# Tuning a minibinder against a DUF385 protein

The target is a DUF385 domain-containing protein from Actinomycetes, possibly just one domain of it. Its binding site spans several strands and nearby helices and loops, mixing hydrophobic surface with charged side chains.

Target sequence: MNTFQKSAAAFNKVFMVVMKAPVLDRVLGHSMGILTYTGRKSGKRITLPLAISRKGEHLKVRVAMPDKKNWWRNFVDGGGRVDVDLGGVRYSGLATATRDDRGRVSVDITVDH

Starting binder, 85 residues: MEELKKILKEIKELAEEMANNGDEAAVNYLDAIKFVENEGGGSEFIMAYKTKTILNAMYRYFKASGDEKMAEKAKEILKKLKALQ

The predicted pose of the binder on its target:
């Protein structure tokens, strides 16, 4: 429901920060996080903002328009190491890209620990 | 909300400048911005959080790439965003 979103910042602190802690952002829907990795070919440190979902010990990303993007290709064939900042928490893990029968690409990050 | 949309437009323009400079990372930021623009129905607080996340990622990328001019531009926009909170 669109009307359940309110911003304490828009109304200042008198309206209180309405349980808008980073934890609440994770609970209310798609969280935007930051994926960081080292590119396989370039050796460059790449930082991407992505919509990231958490399910247990996994972080998941659905790749929009995967044929127009190269970043997920770093995580095929055995995957690759990544760092993720999500909801104020830092994770490290192994990212693995998979393509389904319809050609959609998802990246699954198995979080360390 | 109108100020936050103006800030998001500034971030979009910065990402477009990346693209004009031939930086292949630009498409990832433009896609993230489009995602925030099209999500609809989110609170201003949540929208601001996501916008800040995109901008922080851009800043970190520019710093890691040694692009101090673009990093400074991102930092200036971040100051505007923080002033709304």
């Amino acid at each position: 429901m669109n009307t359940f979103q309110k911003s304490a910042a828009a109304f200042n602190k008198v309206f209180m920060v309405v349980m808008k802690a980073p934890v609440l952002d994770r609970v209310l829907g798609h969280s935007m996080g930051i994926l960081t990795y080292t590119g396989r070919k370039s050796g460059k440190r790449i930082t991407l903002p992505l919509a990231i979902s958490r399910k247990g010990e996994h972080l998941k990303v659905r790749v929009a328009m995967p044929d127009k993007k190269n970043w997920w290709r770093n995580f095929v064939d055995g995957g690759g190491r990544v760092d993720v900042d999500l909801g104020g928490v830092r994770y490290s893990g192994l990212a693995t890209a998979t393509r389904d029968d319809r050609g959609r690409v998802s990246v699954d990050i198995t979080v360390d620990h | 909300m109108e100020e936050l949309k103006k800030i998001l437009k500034e971030i979009k323009e910065l990402a477009e400048e990346m693209a004009n400079n031939g930086d292949e990372a630009a498409v990832n930021y433009l896609d993230a911005i489009k995602f925030v623009e099209n999500e609809g129905g989110g609170s201003e607080f949540i929208m601001a959080y996501k916008t800040k996340t995109i901008l922080n990622a851009m800043y970190r990328y520019f710093k890691a790439s040694g692009d101090e001019k673009m990093a400074e531009k991102a930092k200036e926009i971040l100051k505007k965003l923080k002033a709304l909170q």

Every structure and outcome here is a computed prediction, with nothing measured in a lab. Each round mutates the binder and compares the result with the working design, the best so far.

## Round 1

Binder Asn28 rests on target Leu48, Thr53 on target Met32, Gly33 and Ile34, and Tyr61 grazes target Lys44 through Thr47. What does Asn28→Phe/Thr53→Phe/Tyr61→Asn do?

It scores far below the start, with no reliable pose. Phe53 may crowd the strand, though its effect is not isolated.

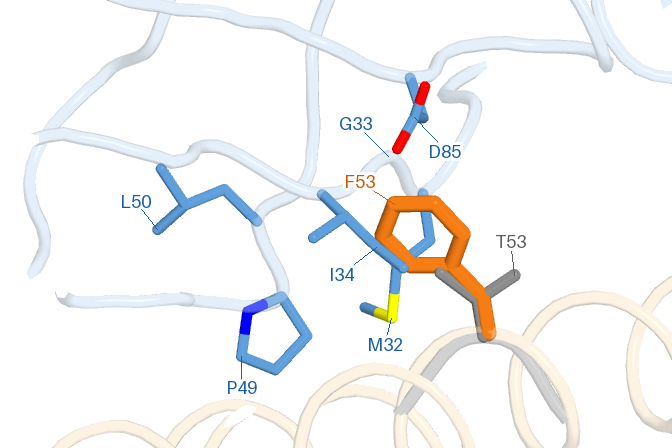
Thr53→Phe overlaid on the earlier pose near target Met32, Gly33 and Ile34, with the old side chain gray, the new orange and target residues blue. Here and below, any dashes link polar atoms that lie close in one sampled model; the text counts only contacts that most of the models share.

## Round 2

Binder Ala57 sits against target Ile34 and Pro49; Ser43 and Phe45 lack lasting contacts. How does Ser43→Leu/Phe45→Tyr/Ala57→Asn fare?

The predicted effect is negative. The pose shifts: Tyr45 meets target Met16, while Asn57 hydrogen-bonds to the backbone of target Met32 and Gly33 but leaves Pro49. The new bonds may not repay the disturbed packing.

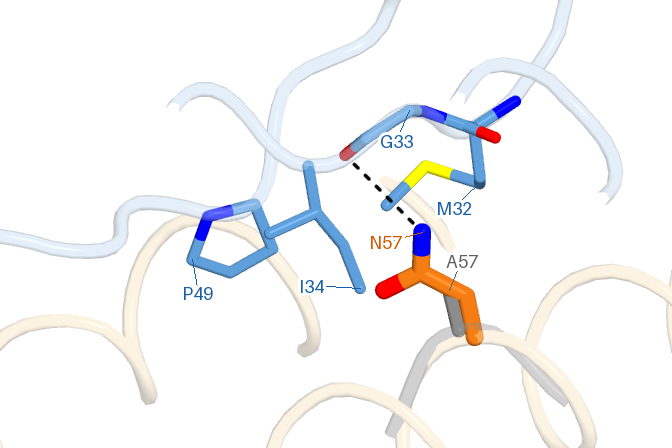
Ala57→Asn near target Met32, Gly33, Ile34 and Pro49, with the old binder overlaid on the new pose.

## Round 3

Binder loop residue Glu24 brushes target Asn70, Ser43 has no steady partner, and Thr53 lies on target Met32 through Ile34. What follows from Glu24→Thr/Ser43→Thr/Thr53→Ile?

Binding is predicted to weaken greatly, and no dependable pose emerges. Isoleucine's extra bulk could contribute, as could either loop mutation.

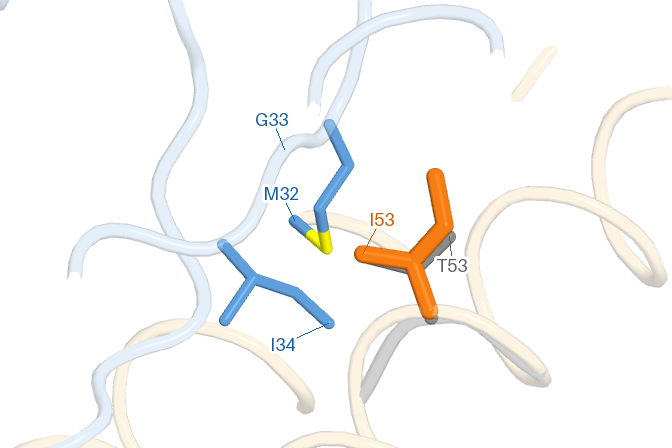
Thr53→Ile overlaid on the earlier pose beside target Met32, Gly33 and Ile34.

## Round 4

Binder Gly41 occupies a loop without steady target contact. Does Gly41→Asn matter?

It scores about the same and is not kept. Asn41 also finds no partner, which probably explains the tolerance, although binder Phe45 gains contact with target Phe15.

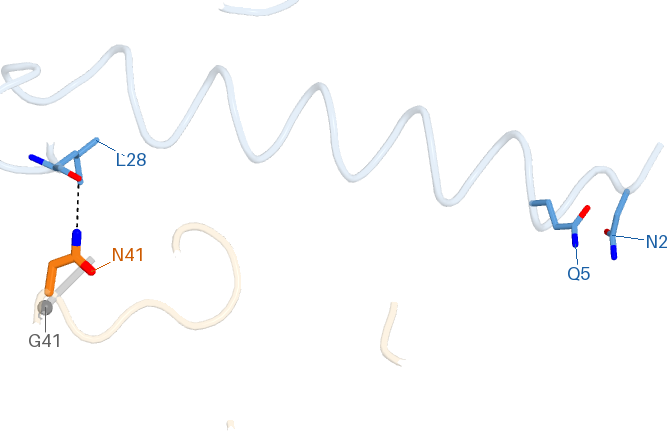
Gly41→Asn with target Asn2, Gln5 and Leu28.

## Round 5

Binder Asp31 and Arg60 form salt bridges with target Lys69 and Asp85, respectively. What comes of Asp31→Lys/Arg60→Lys?

The predicted effect is strongly negative, leaving the binder's placement uncertain. Lys60 retains a positive charge, so repulsion between binder Lys31 and target Lys69 is the likelier cause.

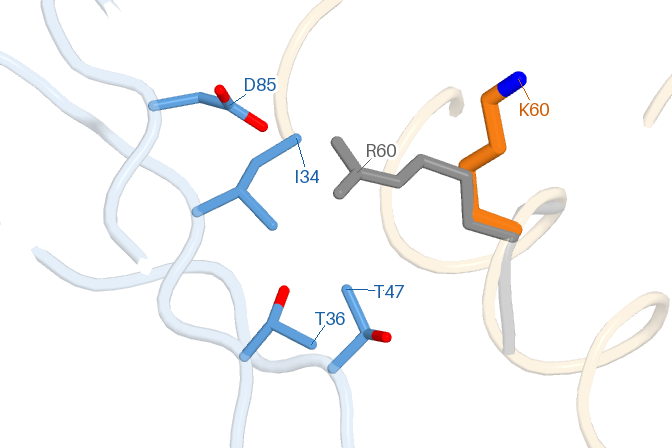
Arg60→Lys overlaid on the earlier pose near target Thr36, Thr47 and Asp85.

## Round 6

Ile46, in binder helix 3, leans on target Leu28. How does Ile46→Leu compare?

Predicted binding is essentially unchanged, and Ile46 stays. Leu46 holds no steady contact, suggesting that this packing contributes little.

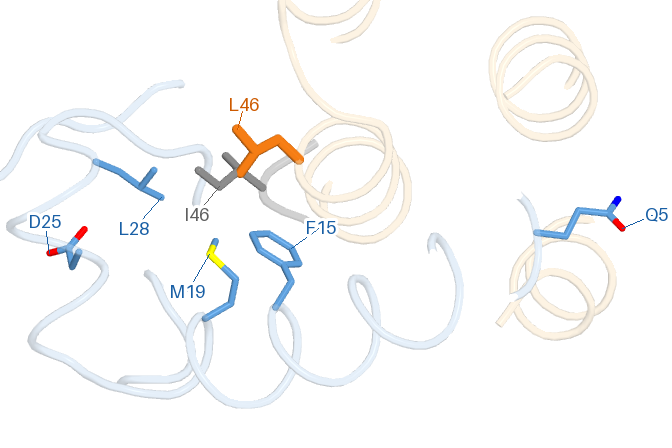
Ile46→Leu with target Phe15, Met19 and Leu28.

## Round 7

Binder Asn56 skims target Ile34, Ala57 nestles against target Ile34 and Pro49, and Leu84 has no regular partner. What does Asn56→Trp/Ala57→Ile/Leu84→Val bring?

It scores far below the working design and lacks a trustworthy pose. Larger side chains at 56 and 57 may hold helix 3 off the strands.

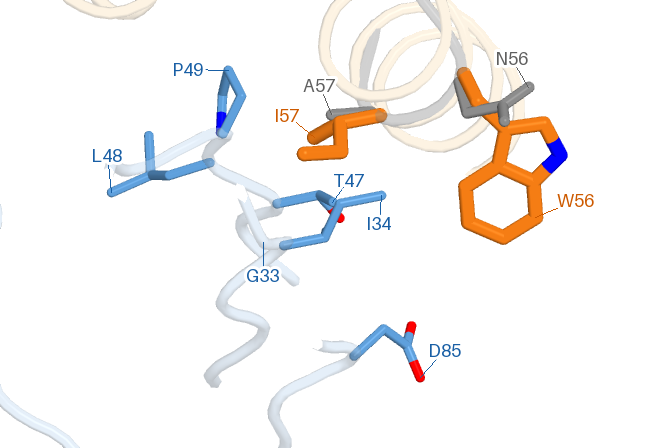
Asn56→Trp/Ala57→Ile overlaid on the earlier pose near target Ile34, Pro49 and Asp85.

## Round 8

Binder Gly42 has no lasting contact, Thr53 covers target Met32 through Ile34, and Arg60 pairs with target Asp85. Where does Gly42→Ser/Thr53→Trp/Arg60→Phe land?

It is predicted to weaken binding sharply, with no settled pose. Phenylalanine cannot form the salt bridge, and tryptophan probably overfills the space at 53.

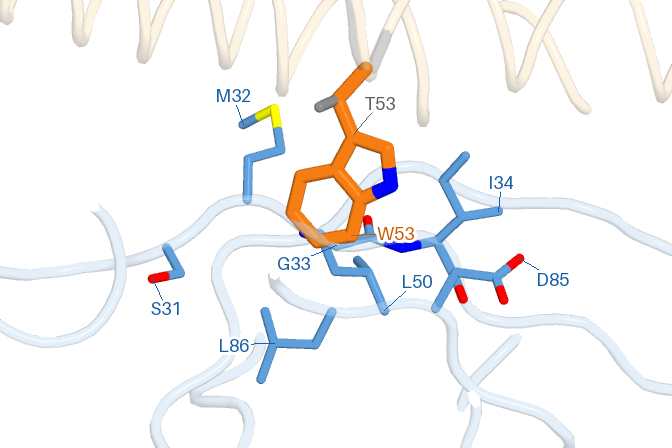
Thr53→Trp overlaid on the earlier pose near target Met32, Gly33, Ile34 and Asp85.

## Round 9

With binder Thr53 still on target Met32 through Ile34, and Arg60 bridging to target Asp85, what does Thr53→Ile/Arg60→Val do?

It scores below the working design. Ile53 touches target Met32 and Ile34 but not Gly33, and Val60 trades the salt bridge for packing against target Thr47. Either loss could matter. Since a pose survives, Ile53 alone may not explain round 3.

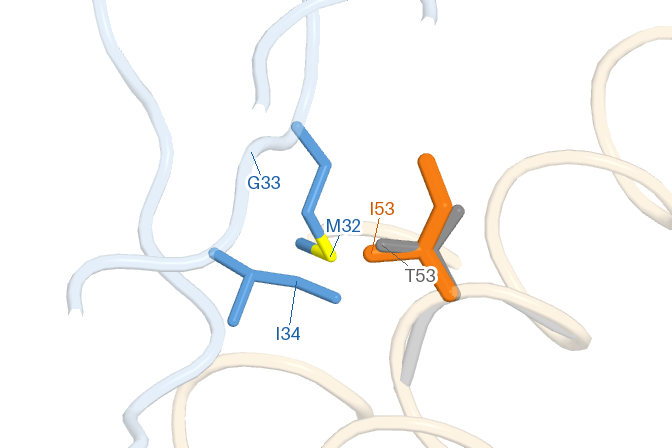
Thr53→Ile near target Met32, Gly33 and Ile34, with the old binder overlaid on the new pose.

## Round 10

Tyr61, in binder helix 3, only grazes target Lys44 through Thr47. What is the effect of Tyr61→Arg?

The predicted effect is positive, and Arg61 enters the working design. It merely brushes target Ile46 and Thr47, so the contacts do not explain the gain.

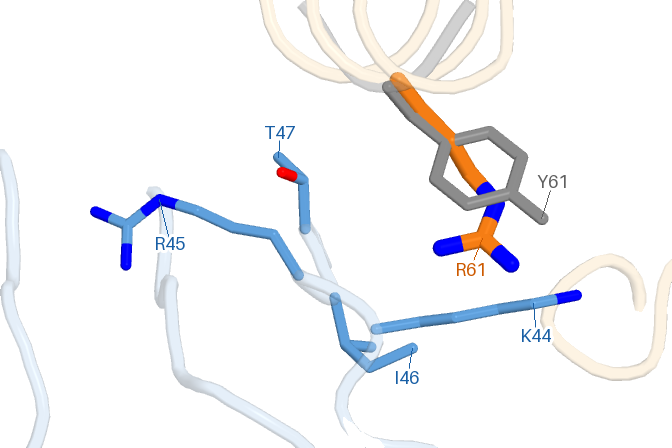
Tyr61→Arg beside target Lys44, Arg45, Ile46 and Thr47.

## Round 11

The methyl group of binder Ala57 meets target Ile34 and Pro49. How does Ala57→Tyr fare?

This single mutation scores far below the working design, with no credible pose. The space probably suits only a small residue, consistent with the variants carrying Asn57 and Ile57.

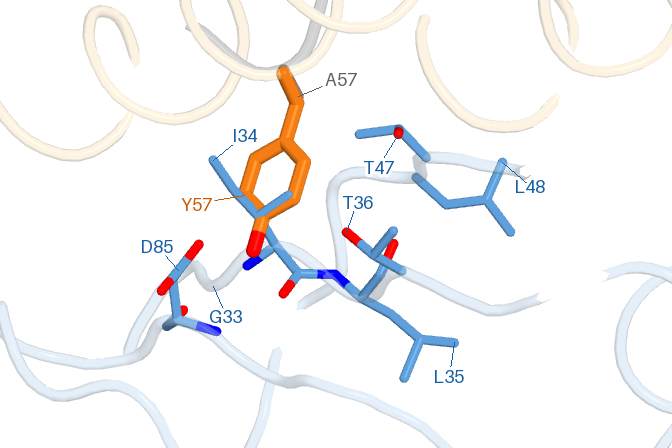
Ala57→Tyr overlaid on the earlier pose near target Ile34, Thr36 and Thr47.

## Round 12

Binder Lys50 lies against target Met32, while Ala64 has no steady contact. What happens with Lys50→Arg/Ala64→Glu?

The pair is predicted to strengthen binding and is carried forward. Arg50 still touches target Met32, adding a salt bridge to target Asp25 and a hydrogen bond to the target's His30 backbone. Glu64 hydrogen-bonds to target Thr47, which binder Arg60 now also touches. Arginine's broad charged tip plausibly helps by engaging both polar partners, but neither mutation is tested alone.

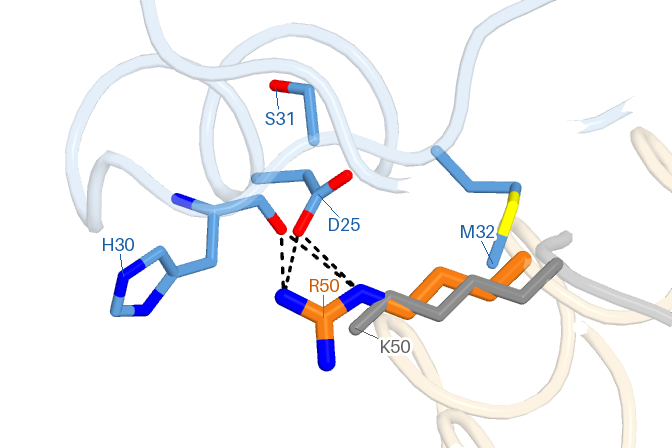
Lys50→Arg with target Asp25, His30 and Met32.

## Round 13

Asp31, in binder helix 2, forms a salt bridge with target Lys69. What does Asp31→Asn change?

The predicted effect is large and negative, and the pose becomes unreliable. Asparagine is similar in size but neutral, so the charge appears crucial, in line with round 5.

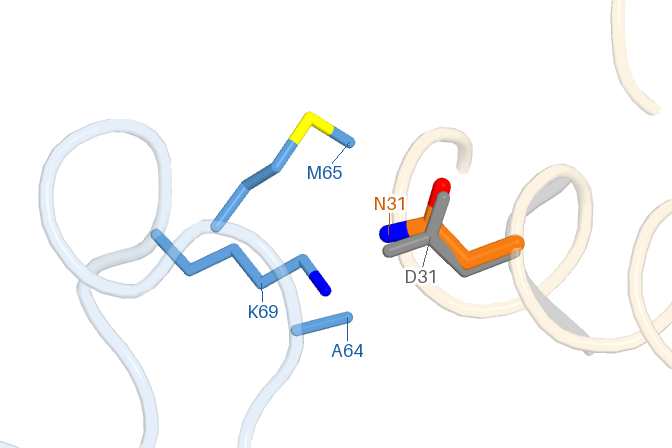
Asp31→Asn overlaid on the earlier pose near target Ala64, Met65 and Lys69.

## Round 14

Binder Phe45 now touches target Met16, Arg50 engages target Asp25, His30 and Met32, and Thr53 covers target Met32 through Ile34. How does Phe45→Pro/Arg50→Tyr/Thr53→Ala compare?

It scores far below the working design, without a convincing pose. Proline may distort helix 3, tyrosine cannot keep the salt bridge, and alanine offers less packing surface; their shares are unknown.

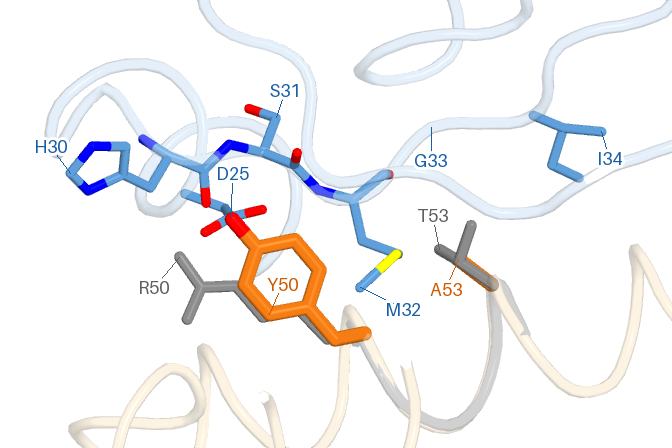
Arg50→Tyr/Thr53→Ala overlaid on the earlier pose near target Asp25, His30, Met32 and Ile34.

## Round 15

Binder Ala25 skims target Leu48, and Arg61 skims target Arg45 through Thr47. Binder Tyr29 rests on target Leu48 and Pro49 and hydrogen-bonds to the Thr47 backbone. What results from Ala25→Tyr/Tyr29→Met/Arg61→Gln?

The variant scores above the working design and replaces it. Tyr25 covers target Ile46 and Leu48, Met29 retains target Pro49, and Gln61 takes over bonding to the target's Thr47 backbone. Binder Arg60 gains a hydrogen bond to target Thr36 but leaves Ile34, while binder Asn28 and Phe45 lose target Trp71 and Met16, respectively. Wider hydrophobic coverage may outweigh these losses, though no single mutation can be credited.

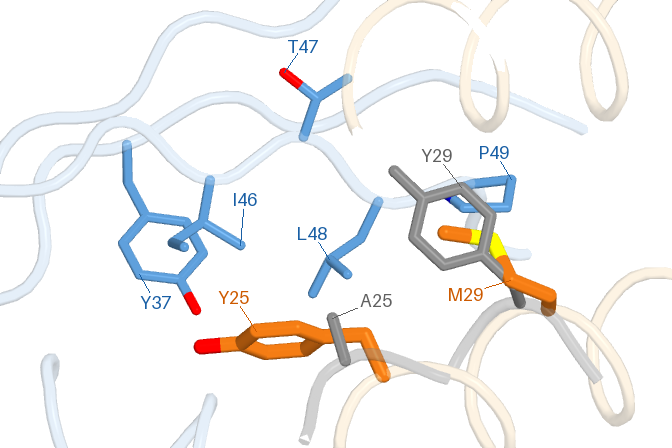
Ala25→Tyr/Tyr29→Met with target Ile46, Thr47, Leu48 and Pro49.

## Round 16

Binder Tyr49 sits against target Ala21, Pro22 and Asp25, and Glu64 against target Arg45. What does Tyr49→Phe/Glu64→Ala do?

The predicted effect is roughly neutral, and neither mutation is kept. Phe49 only brushes target Met32 and Gly87, and Ala64 grazes target Arg45, suggesting that the earlier contacts are dispensable.

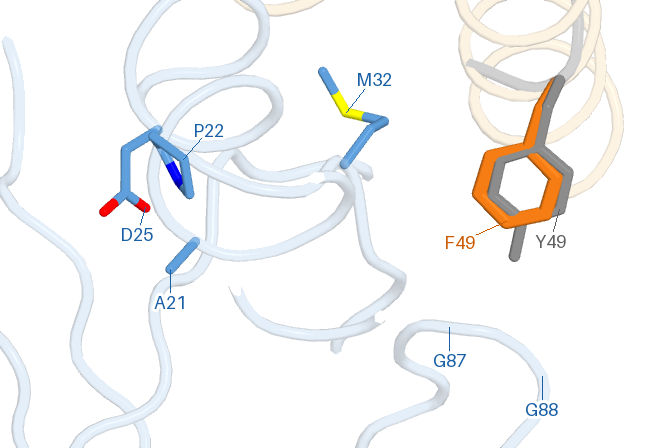
Tyr49→Phe with target Ala21, Pro22, Asp25, Met32 and Gly87.

## What this target wants

The best design comes from round 15 and scores far above the start. It carries Ala25→Tyr/Tyr29→Met/Lys50→Arg/Tyr61→Gln/Ala64→Glu.

Final sequence: MEELKKILKEIKELAEEMANNGDEYAVNMLDAIKFVENEGGGSEFIMAYRTKTILNAMYRQFKESGDEKMAEKAKEILKKLKALQ

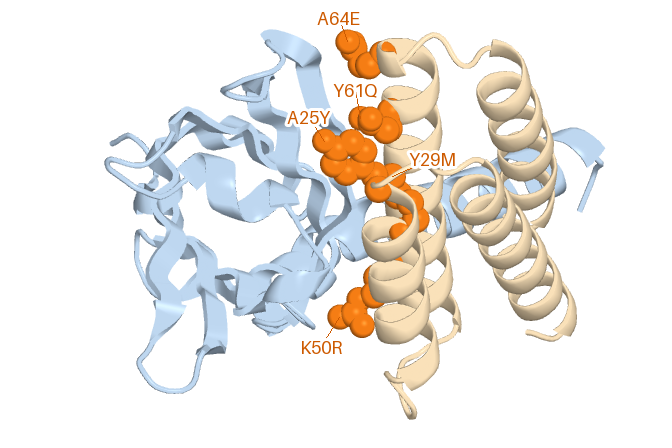
The final complex, with the target pale blue, the binder pale orange and side chains that differ from the start as orange spheres.

The predictions favor close packing on the target's Met32, Ile34 and Pro49, supplied by compact Thr53 and Ala57 and hydrophobic Met29, Ala32, Phe35 and Ile54 of the binder. An aromatic residue at binder position 25 extends this patch to target Ile46 and Leu48.

Around the patch, they favor matched charges: binder Asp31 with target Lys69, binder Arg50 with target Asp25, and binder Arg60 with target Asp85. Binder Gln61 supplies a polar partner for the target's Thr47 backbone. Binder positions 41, 46, 49 and 64 tolerate the substitutions tried.

The clearest things to avoid, each shown by a single mutation, are losing the negative charge at 31 and placing a bulky ring at 57. On the less direct evidence of combined mutations, the predictions also disfavor replacing Thr53 or Arg60, or putting proline in helix 3.